# Editing a minibinder against an Escherichia coli DUF559 protein

The target is a DUF559 domain-containing protein from Escherichia coli.

Target sequence: MRDNCKNMIRKRYEHAGLTMYEKLKGVKLIRQYPVDVAGNKYFIDGYDPVNNVAVEIDESHHKRQVKSDAIRQKRIEDYLGCKFFRCAIS

Starting binder sequence: MKIYFEFYDPGPGKPYTTPYATATIDIDDDGDATLRIRRIFEGKGPNAREFFNFALNFALALAKFILKIKKKKKKKKKQ

Folding the sequences together gives this model.
Amino acid sequence: MRDNCKNMIRKRYEHAGLTMYEKLKGVKLIRQYPVDVAGNKYFIDGYDPVNNVAVEIDESHHKRQVKSDAIRQKRIEDYLGCKFFRCAIS
Amino acid sequence: MKIYFEFYDPGPGKPYTTPYATATIDIDDDGDATLRIRRIFEGKGPNAREFFNFALNFALALAKFILKIKKKKKKKKKQ
């Protein structure tokens, strides 16, 4: 069963986390910022182009440990030379 | 509820694999929070206090928002 309530709550958590980051850091994040690394298309939840920081609000820390996610982060870091701030909610 | 934070600052010759700092906040059903902050630092960190203060303020603000959503959702379902 796909739980639309979970998807809506996850979207609210993402929005809240990105907004709080903007408020506390005094920056503006570009939502769903596209990055194309050798044909691999990724979207960063919130990207700070002034400080070059990728900000992501993850569904869970367990999902963060998946190998494909680690490869994605490395590719984005290598391409942009950026820092990462990640927050996972369980 | 648990919230995990990871800060990454990959430098030259250092791949993404080690976060600069991590923090975990555990919030029970009564709203009591336990915060653990670990700085994993392999060089100079010019503002460790600033990073930890940010993580704390961010975690508290996000936790308040999440708990507010959960409280509002429980009230609607009871109707």

All structures and outcomes here come from computation rather than measurement.

## 1. Candidate P10S

The binder bearing P10S is predicted to engage the target less tightly than does the template, the best design so far. Pro10, in the loop after the binder's first strand, rests against target Glu77. With serine there, no reliable binding pose emerges. This arrangement may depend on nonpolar bulk or backbone restraint, and serine offers little of either.

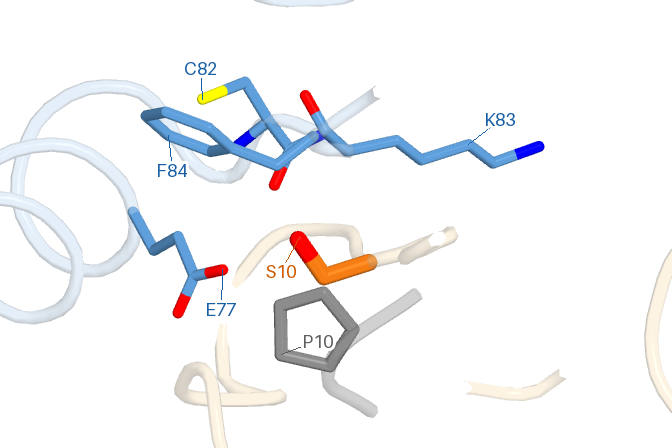
P10S laid onto the template's pose near target Glu77, Lys83 and Phe84, with the old side chain gray, the new one orange and target residues blue. Only one of the repeated predictions is pictured each time, with dashes for its possible hydrogen bonds; only those that persist from model to model count as bonds in the text.

## 2. Candidate F58R

The F58R variant's predicted binding falls far below the template's. Phe58, on the binder's first helix, fills a largely nonpolar site formed by target Gly17, Met20, Tyr21, Leu24 and Cys87. The arginine variant cannot be placed with confidence, probably because it trades a well-fitting ring for a charge that is costly to bury.

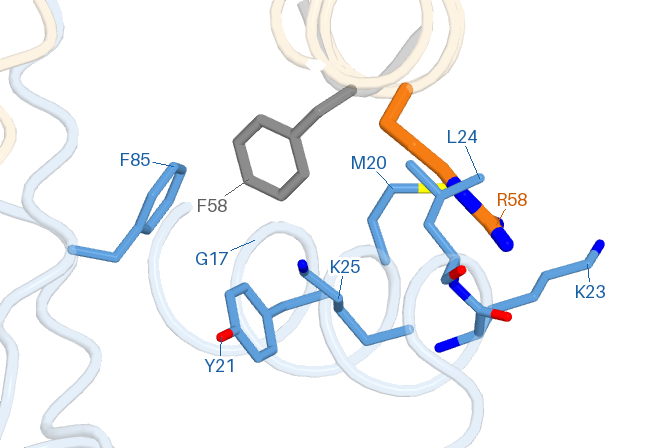
F58R laid onto the template's pose beside target Gly17, Met20, Tyr21, Leu24 and Phe85.

## 3. Candidate L62D

Introduced into this binder, L62D is a predicted setback for binding. Leu62, one helical turn beyond Phe58, touches target Ala16 and Ile89. Aspartate instead forms a salt bridge with target Arg12, and the binder adopts a different pose. The ion pair apparently does not repay the loss of hydrophobic packing.

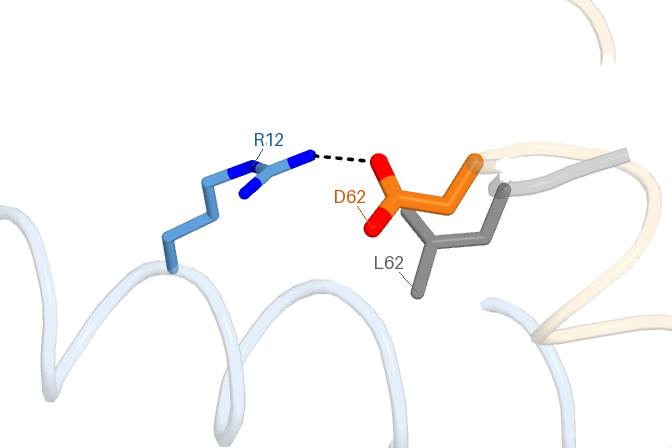
L62D and target Arg12, with the old binder laid onto the new pose.

## 4. Candidate F7A/Y8V/A61L/I69L

Variant F7A/Y8V/A61L/I69L is predicted to be affinity-lowering. On the binder's strand, Ala7 only grazes the target, as Phe7 did. Val8 keeps the backbone hydrogen bond to target Phe84 but loses tyrosine's hydrogen bond to target Arg64 and its packing on Phe84 and Arg86.

On the helix, position 61 switches from target Met20 to Leu24, position 69 switches from target Arg12 to Tyr13, and binder Asn57 leaves Leu24. With the edits combined, none can be blamed individually.

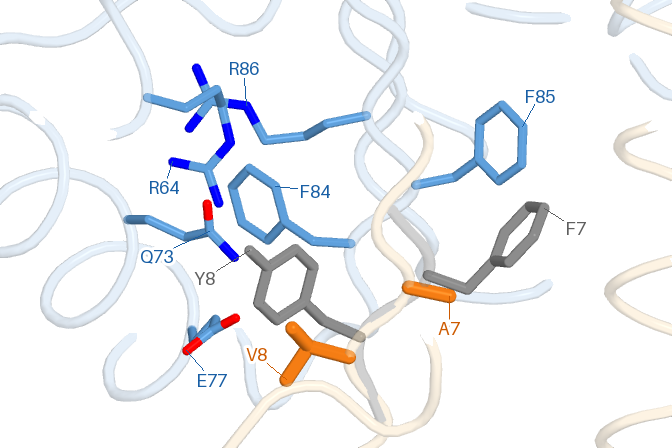
Y8V and F7A near target Arg64, Phe84, Phe85 and Arg86.

## 5. Candidate I66V

The binder bearing I66V is expected to engage the target about as tightly as the template does. Ile66, on the binder's helix, contacts target Tyr13 and Ile89. Valine, one carbon smaller, retains only Tyr13, which suggests that a compact branched side chain is sufficient. The template keeps isoleucine.

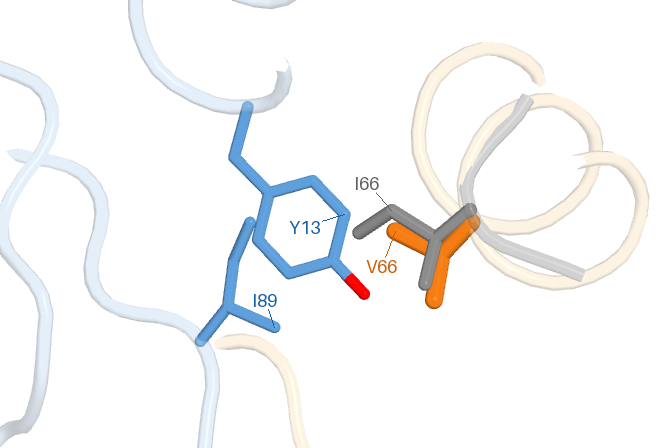
I66V beside target Tyr13 and Ile89.

## 6. Candidate E6D

The E6D variant's modelled binding underperforms the template. Glu6, on the binder's strand, makes a hydrogen bond to target His61 and a salt bridge with target Arg64. The shorter aspartate makes neither.

The strand also slides by two residues, a change of register. Binder position 6 now pairs its backbone with target Ala88 instead of Arg86, and position 4 with Ser90 instead of Ala88. Losing the side-chain bonds may explain the decline, although the shift complicates that reading.

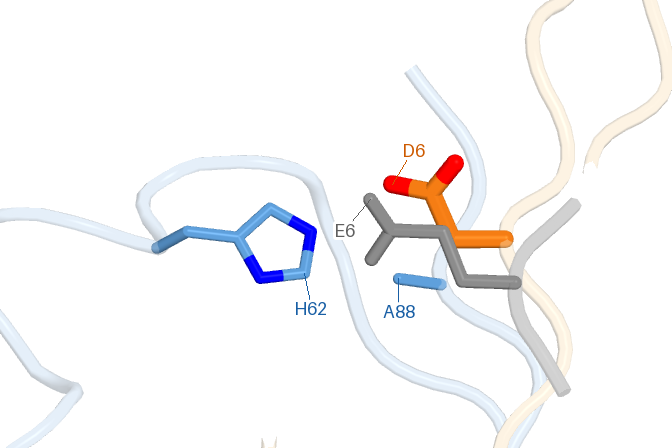
E6D near target His62 and Ala88, with the old binder laid onto the new pose.

## 7. Candidate F54H

In this binder, F54H is computed to be a neutral change for binding. Phe54, on the helix, lies against target Tyr21, Leu24, Lys25 and Phe85, whereas histidine touches only Lys25. Binder Ala55 picks up Phe85, but other helix contacts lapse. The contacts do not readily explain this tolerance, and the template keeps phenylalanine.

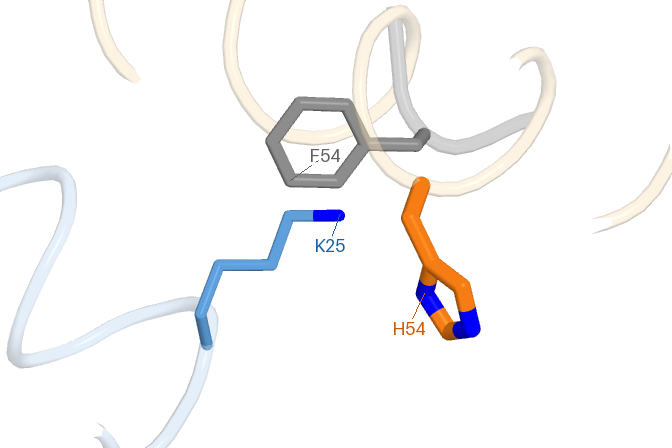
F54H and target Lys25, with the old binder laid onto the new pose.

## 8. Candidate I3K/E6W/F58V/I69V

Variant I3K/E6W/F58V/I69V is predicted to be strongly affinity-lowering, and it yields no dependable pose. The edits put a charge at binder position 3, which scarcely met the target, remove Glu6's side-chain bonds, and shrink both Phe58 and Ile69, the latter a contact for target Arg12. Losing the ring at 58 is a plausible cause, given F58R, but this candidate does not isolate it.

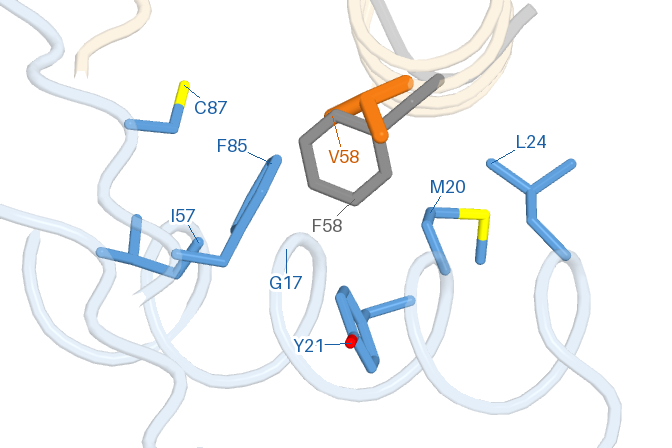
F58V among target Gly17, Met20, Tyr21, Leu24, Phe85 and Cys87.

## 9. Candidate Y4N/Y8I/L62M/I69E

The binder bearing Y4N/Y8I/L62M/I69E is predicted to engage the target more tightly than the template does. Its strand slides by two residues, so binder Asn4, Glu6 and Ile8 pair through their backbones with target Ser90, Ala88 and Arg86. Tyr4's packing on target His61 and Tyr8's hydrogen bond to target Arg64 disappear. Binder Phe5 gains target Ile89 in place of Phe85, and binder Phe7 gains Cys87.

On the helix, flexible Met62 keeps leucine's contacts with target Ala16 and Ile89 and adds Gly17 and Met20. Glu69 gives up target Arg12 and finds no steady partner. Broader nonpolar packing may help, but no single edit can be credited, and E6D shows that the slide alone is no guarantee. This candidate becomes the template, with all four edits.

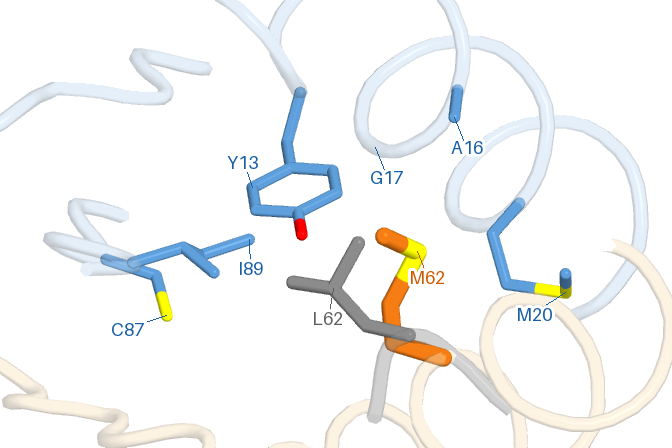
L62M surrounded by target Tyr13, Ala16, Gly17, Met20, Cys87 and Ile89.

## 10. Candidate I66Y

The I66Y variant's predicted binding underperforms the new template by a wide margin. Tyrosine touches target Tyr13 just as isoleucine does, but binder Met62 loses target Met20 and binder Phe58 loses target Ile57. Since valine was tolerated earlier, the likely problem is bulk: a large ring may keep the helix from seating closely.

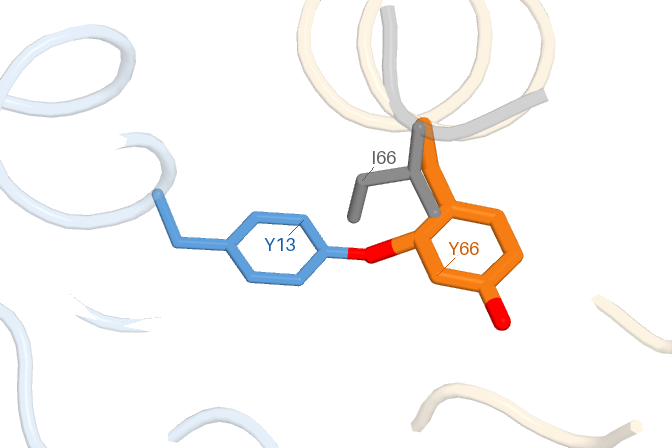
I66Y against target Tyr13, with the old binder laid onto the new pose.

## 11. Candidate I8Y

Introduced into the template, I8Y is a neutral change for predicted binding. The restored tyrosine, like isoleucine, forms a backbone hydrogen bond with target Arg86 and packs against that residue. Both side chains suit a strand, and the result suggests that Y8I is not essential to candidate 9's gain. Ile8 stays.

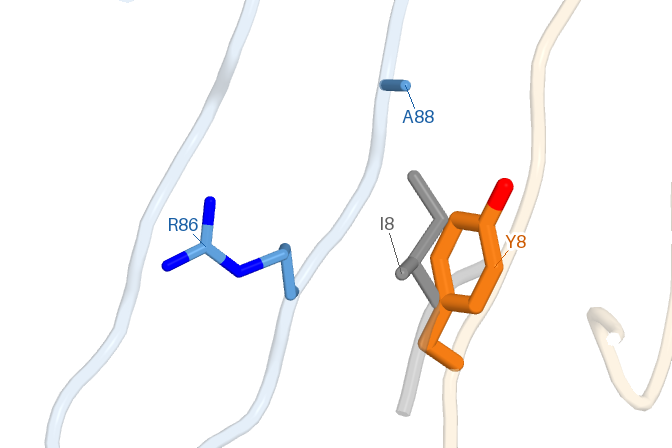
I8Y beside target Arg86 and Ala88.

## 12. Candidate P10T

Variant P10T is predicted to be affinity-preserving. In this template, binder Pro10 only brushes target Gln73. Threonine packs against it, while binder Phe58 loses target Ile57. The contrast with P10S could reflect threonine's extra methyl group or the loop's changed surroundings since the strand moved. Proline is retained.

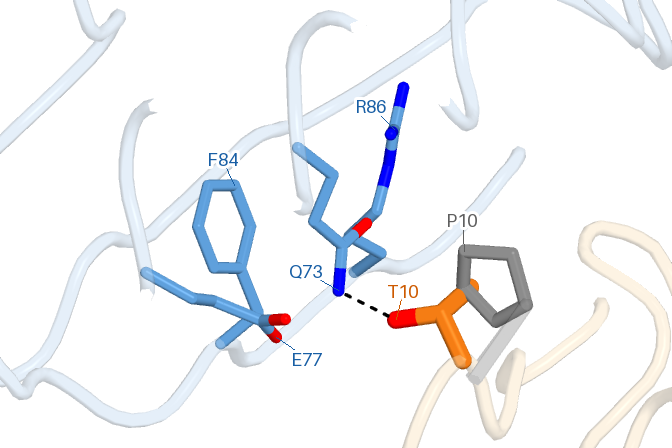
P10T near target Gln73, Glu77, Phe84 and Arg86.

## 13. Candidate F7H

The binder bearing F7H is expected to engage the target less tightly than the template does. Phe7 now packs on target Phe85 and Cys87, but the more polar histidine makes only glancing contact with target Lys83 and Phe84. The strand slips back to its original register, pairing binder Asn4 with target Ala88, and binder Phe5 loses target Ile89. A large nonpolar ring at position 7 appears to hold the newer register in place.

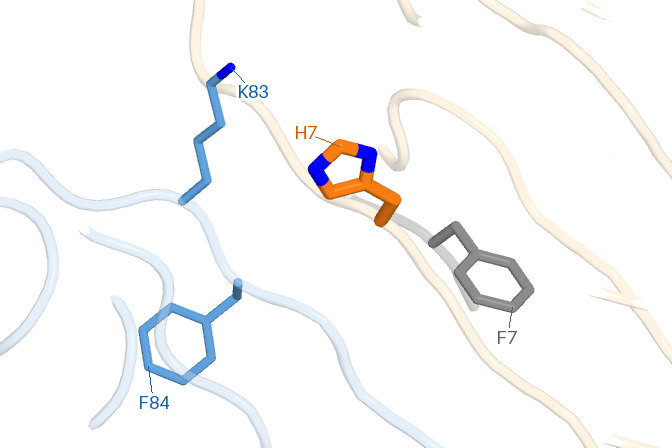
F7H near target Lys83 and Phe84, with the old binder laid onto the new pose.

## 14. Candidate I3V

The I3V variant's computed binding outperforms the template. Ile3, near the start of the binder's strand, hardly touches target Ile89 and Ser90. Valine packs on target Tyr13, although binder Phe58 loses target Ile57. The smaller side chain may let this end of the strand settle more comfortably while keeping the β-branching that strands favor. I3V joins the template.

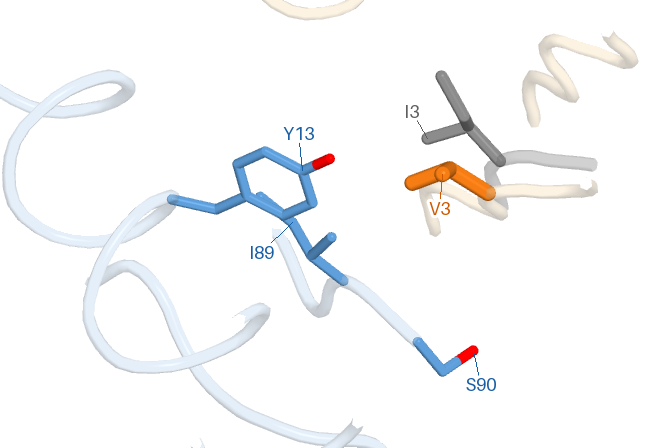
I3V with target Tyr13, Ile89 and Ser90.

## 15. Candidate K2R

Added to this binder, K2R is a predicted improvement for binding. Lysine and arginine are both positively charged, and each only skims target Ser90. The gains lie elsewhere: binder Pro10 packs on target Ala70 and Gln73, and binder Asn47 forms a hydrogen bond with target Glu77. The contacts at position 2 do not explain these distant changes. K2R is carried into the template.

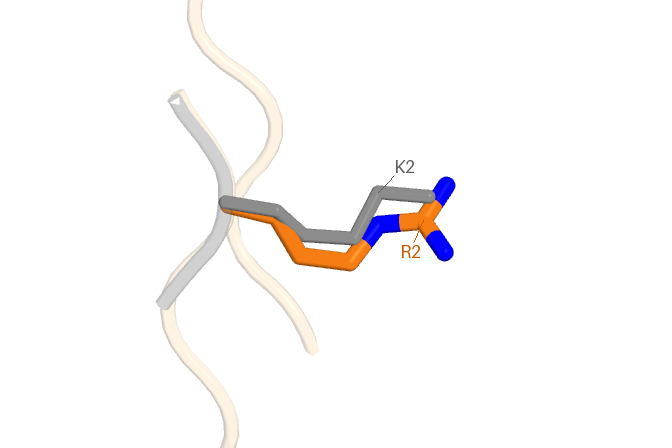
K2R, with no target residue close enough to be drawn.

## 16. Candidate F5L

Variant F5L is modelled as affinity-lowering. Leucine on the binder's strand touches the same target residues as phenylalanine, Cys87 and Ile89. The binder's helix gains contacts with target Leu24 and Tyr13, but those just acquired by binder Pro10 and Asn47 vanish. The larger, flat ring may be needed to orient the binder across the whole interface, so Phe5 stays.

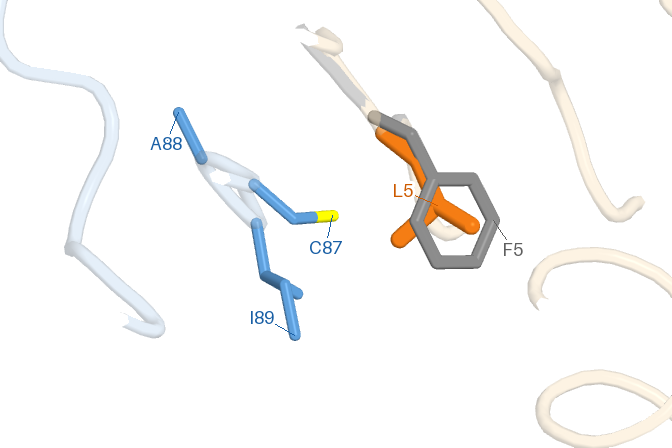
F5L beside target Cys87, Ala88 and Ile89.

## 17. Candidate D32N

The binder bearing D32N is predicted to engage the target about as tightly as the template does. Position 32 lies on the binder's third strand, where neither aspartate nor asparagine has a lasting target contact. Binder Tyr16 gains a contact with target Val66, but removing the charge has little apparent effect. The edit is not kept.

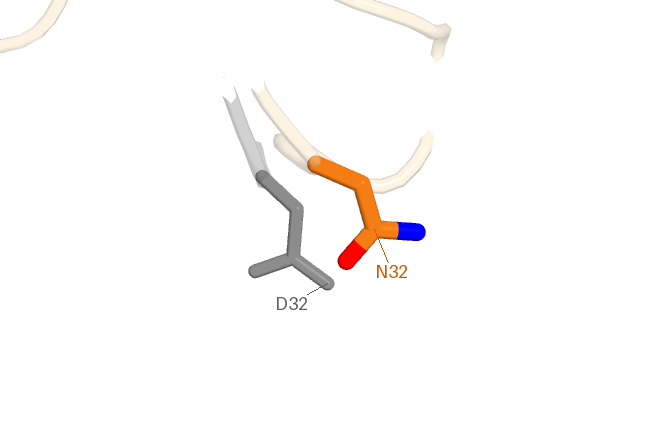
D32N, with no target residue near enough to be shown.

## 18. Candidate F7V

The F7V variant's predicted binding is far weaker than the template's. Valine keeps target Phe85 but no longer reaches Cys87, and the pose shifts. Binder Asp9 loses its hydrogen bond to target Gln73 and binder Pro10 leaves target Ala70. New helix contacts and relief of the like-charge approach between Asp9 and target Glu77 evidently do not compensate. Together with F7H, this suggests that position 7 needs both size and nonpolar character. Phe7 stays.

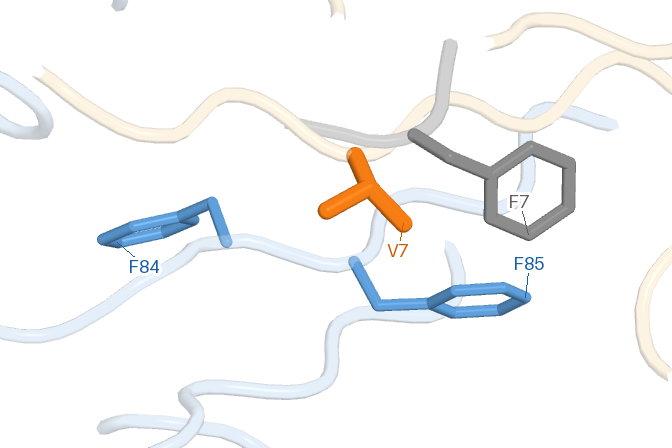
F7V near target Phe84 and Phe85, with the old binder laid onto the new pose.

## The resulting design and the target's preferences

The best design is candidate 15, which carries K2R/I3V/Y4N/Y8I/L62M/I69E. Its interface is modelled with confidence, and its predicted binding is far better than the starting binder's.

Final binder sequence: MRVNFEFIDPGPGKPYTTPYATATIDIDDDGDATLRIRRIFEGKGPNAREFFNFALNFALAMAKFILKEKKKKKKKKKQ

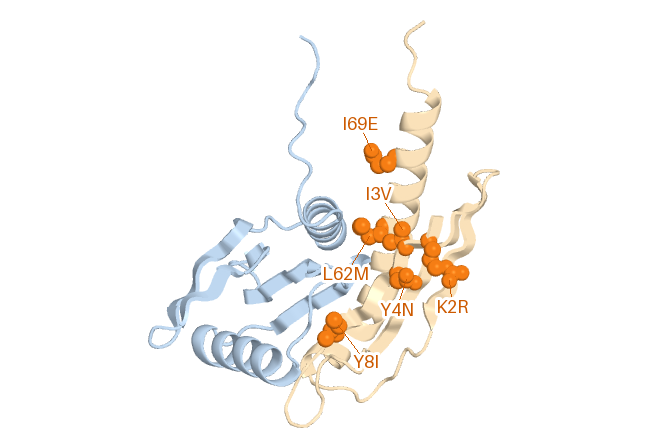
The final complex, with the target pale blue, the binder pale orange and side chains that differ from the start as orange spheres.

The predictions favor a binder that pairs a strand with the target's strand and lays a nonpolar helix face alongside it. Binder positions 4, 6 and 8 supply backbone hydrogen bonds to target Ser90, Ala88 and Arg86, with isoleucine or tyrosine equally suitable at 8. Between them, phenylalanines at 5 and 7 cover target Phe85, Cys87 and Ile89. Valine at 3 and arginine at 2 are also favored, although neither has a firm target contact in the final model.

On the helix, the predictions favor phenylalanine at 58, against target Gly17, Met20, Tyr21 and Leu24, a nonpolar residue such as methionine at 62, and a compact branched residue at 66 beside target Tyr13. Position 54 proves more tolerant in the starting binder. Binder Phe51, Asn47 and Glu50 add packing, hydrogen bonds and a salt bridge around target Lys83 to Phe85, but their importance is untested.

The predictions argue against charged residues at binder positions 58 and 62, a bulky ring at 66, smaller or more polar replacements for Phe5 and Phe7, and, in the original register, serine at 10 or aspartate at 6.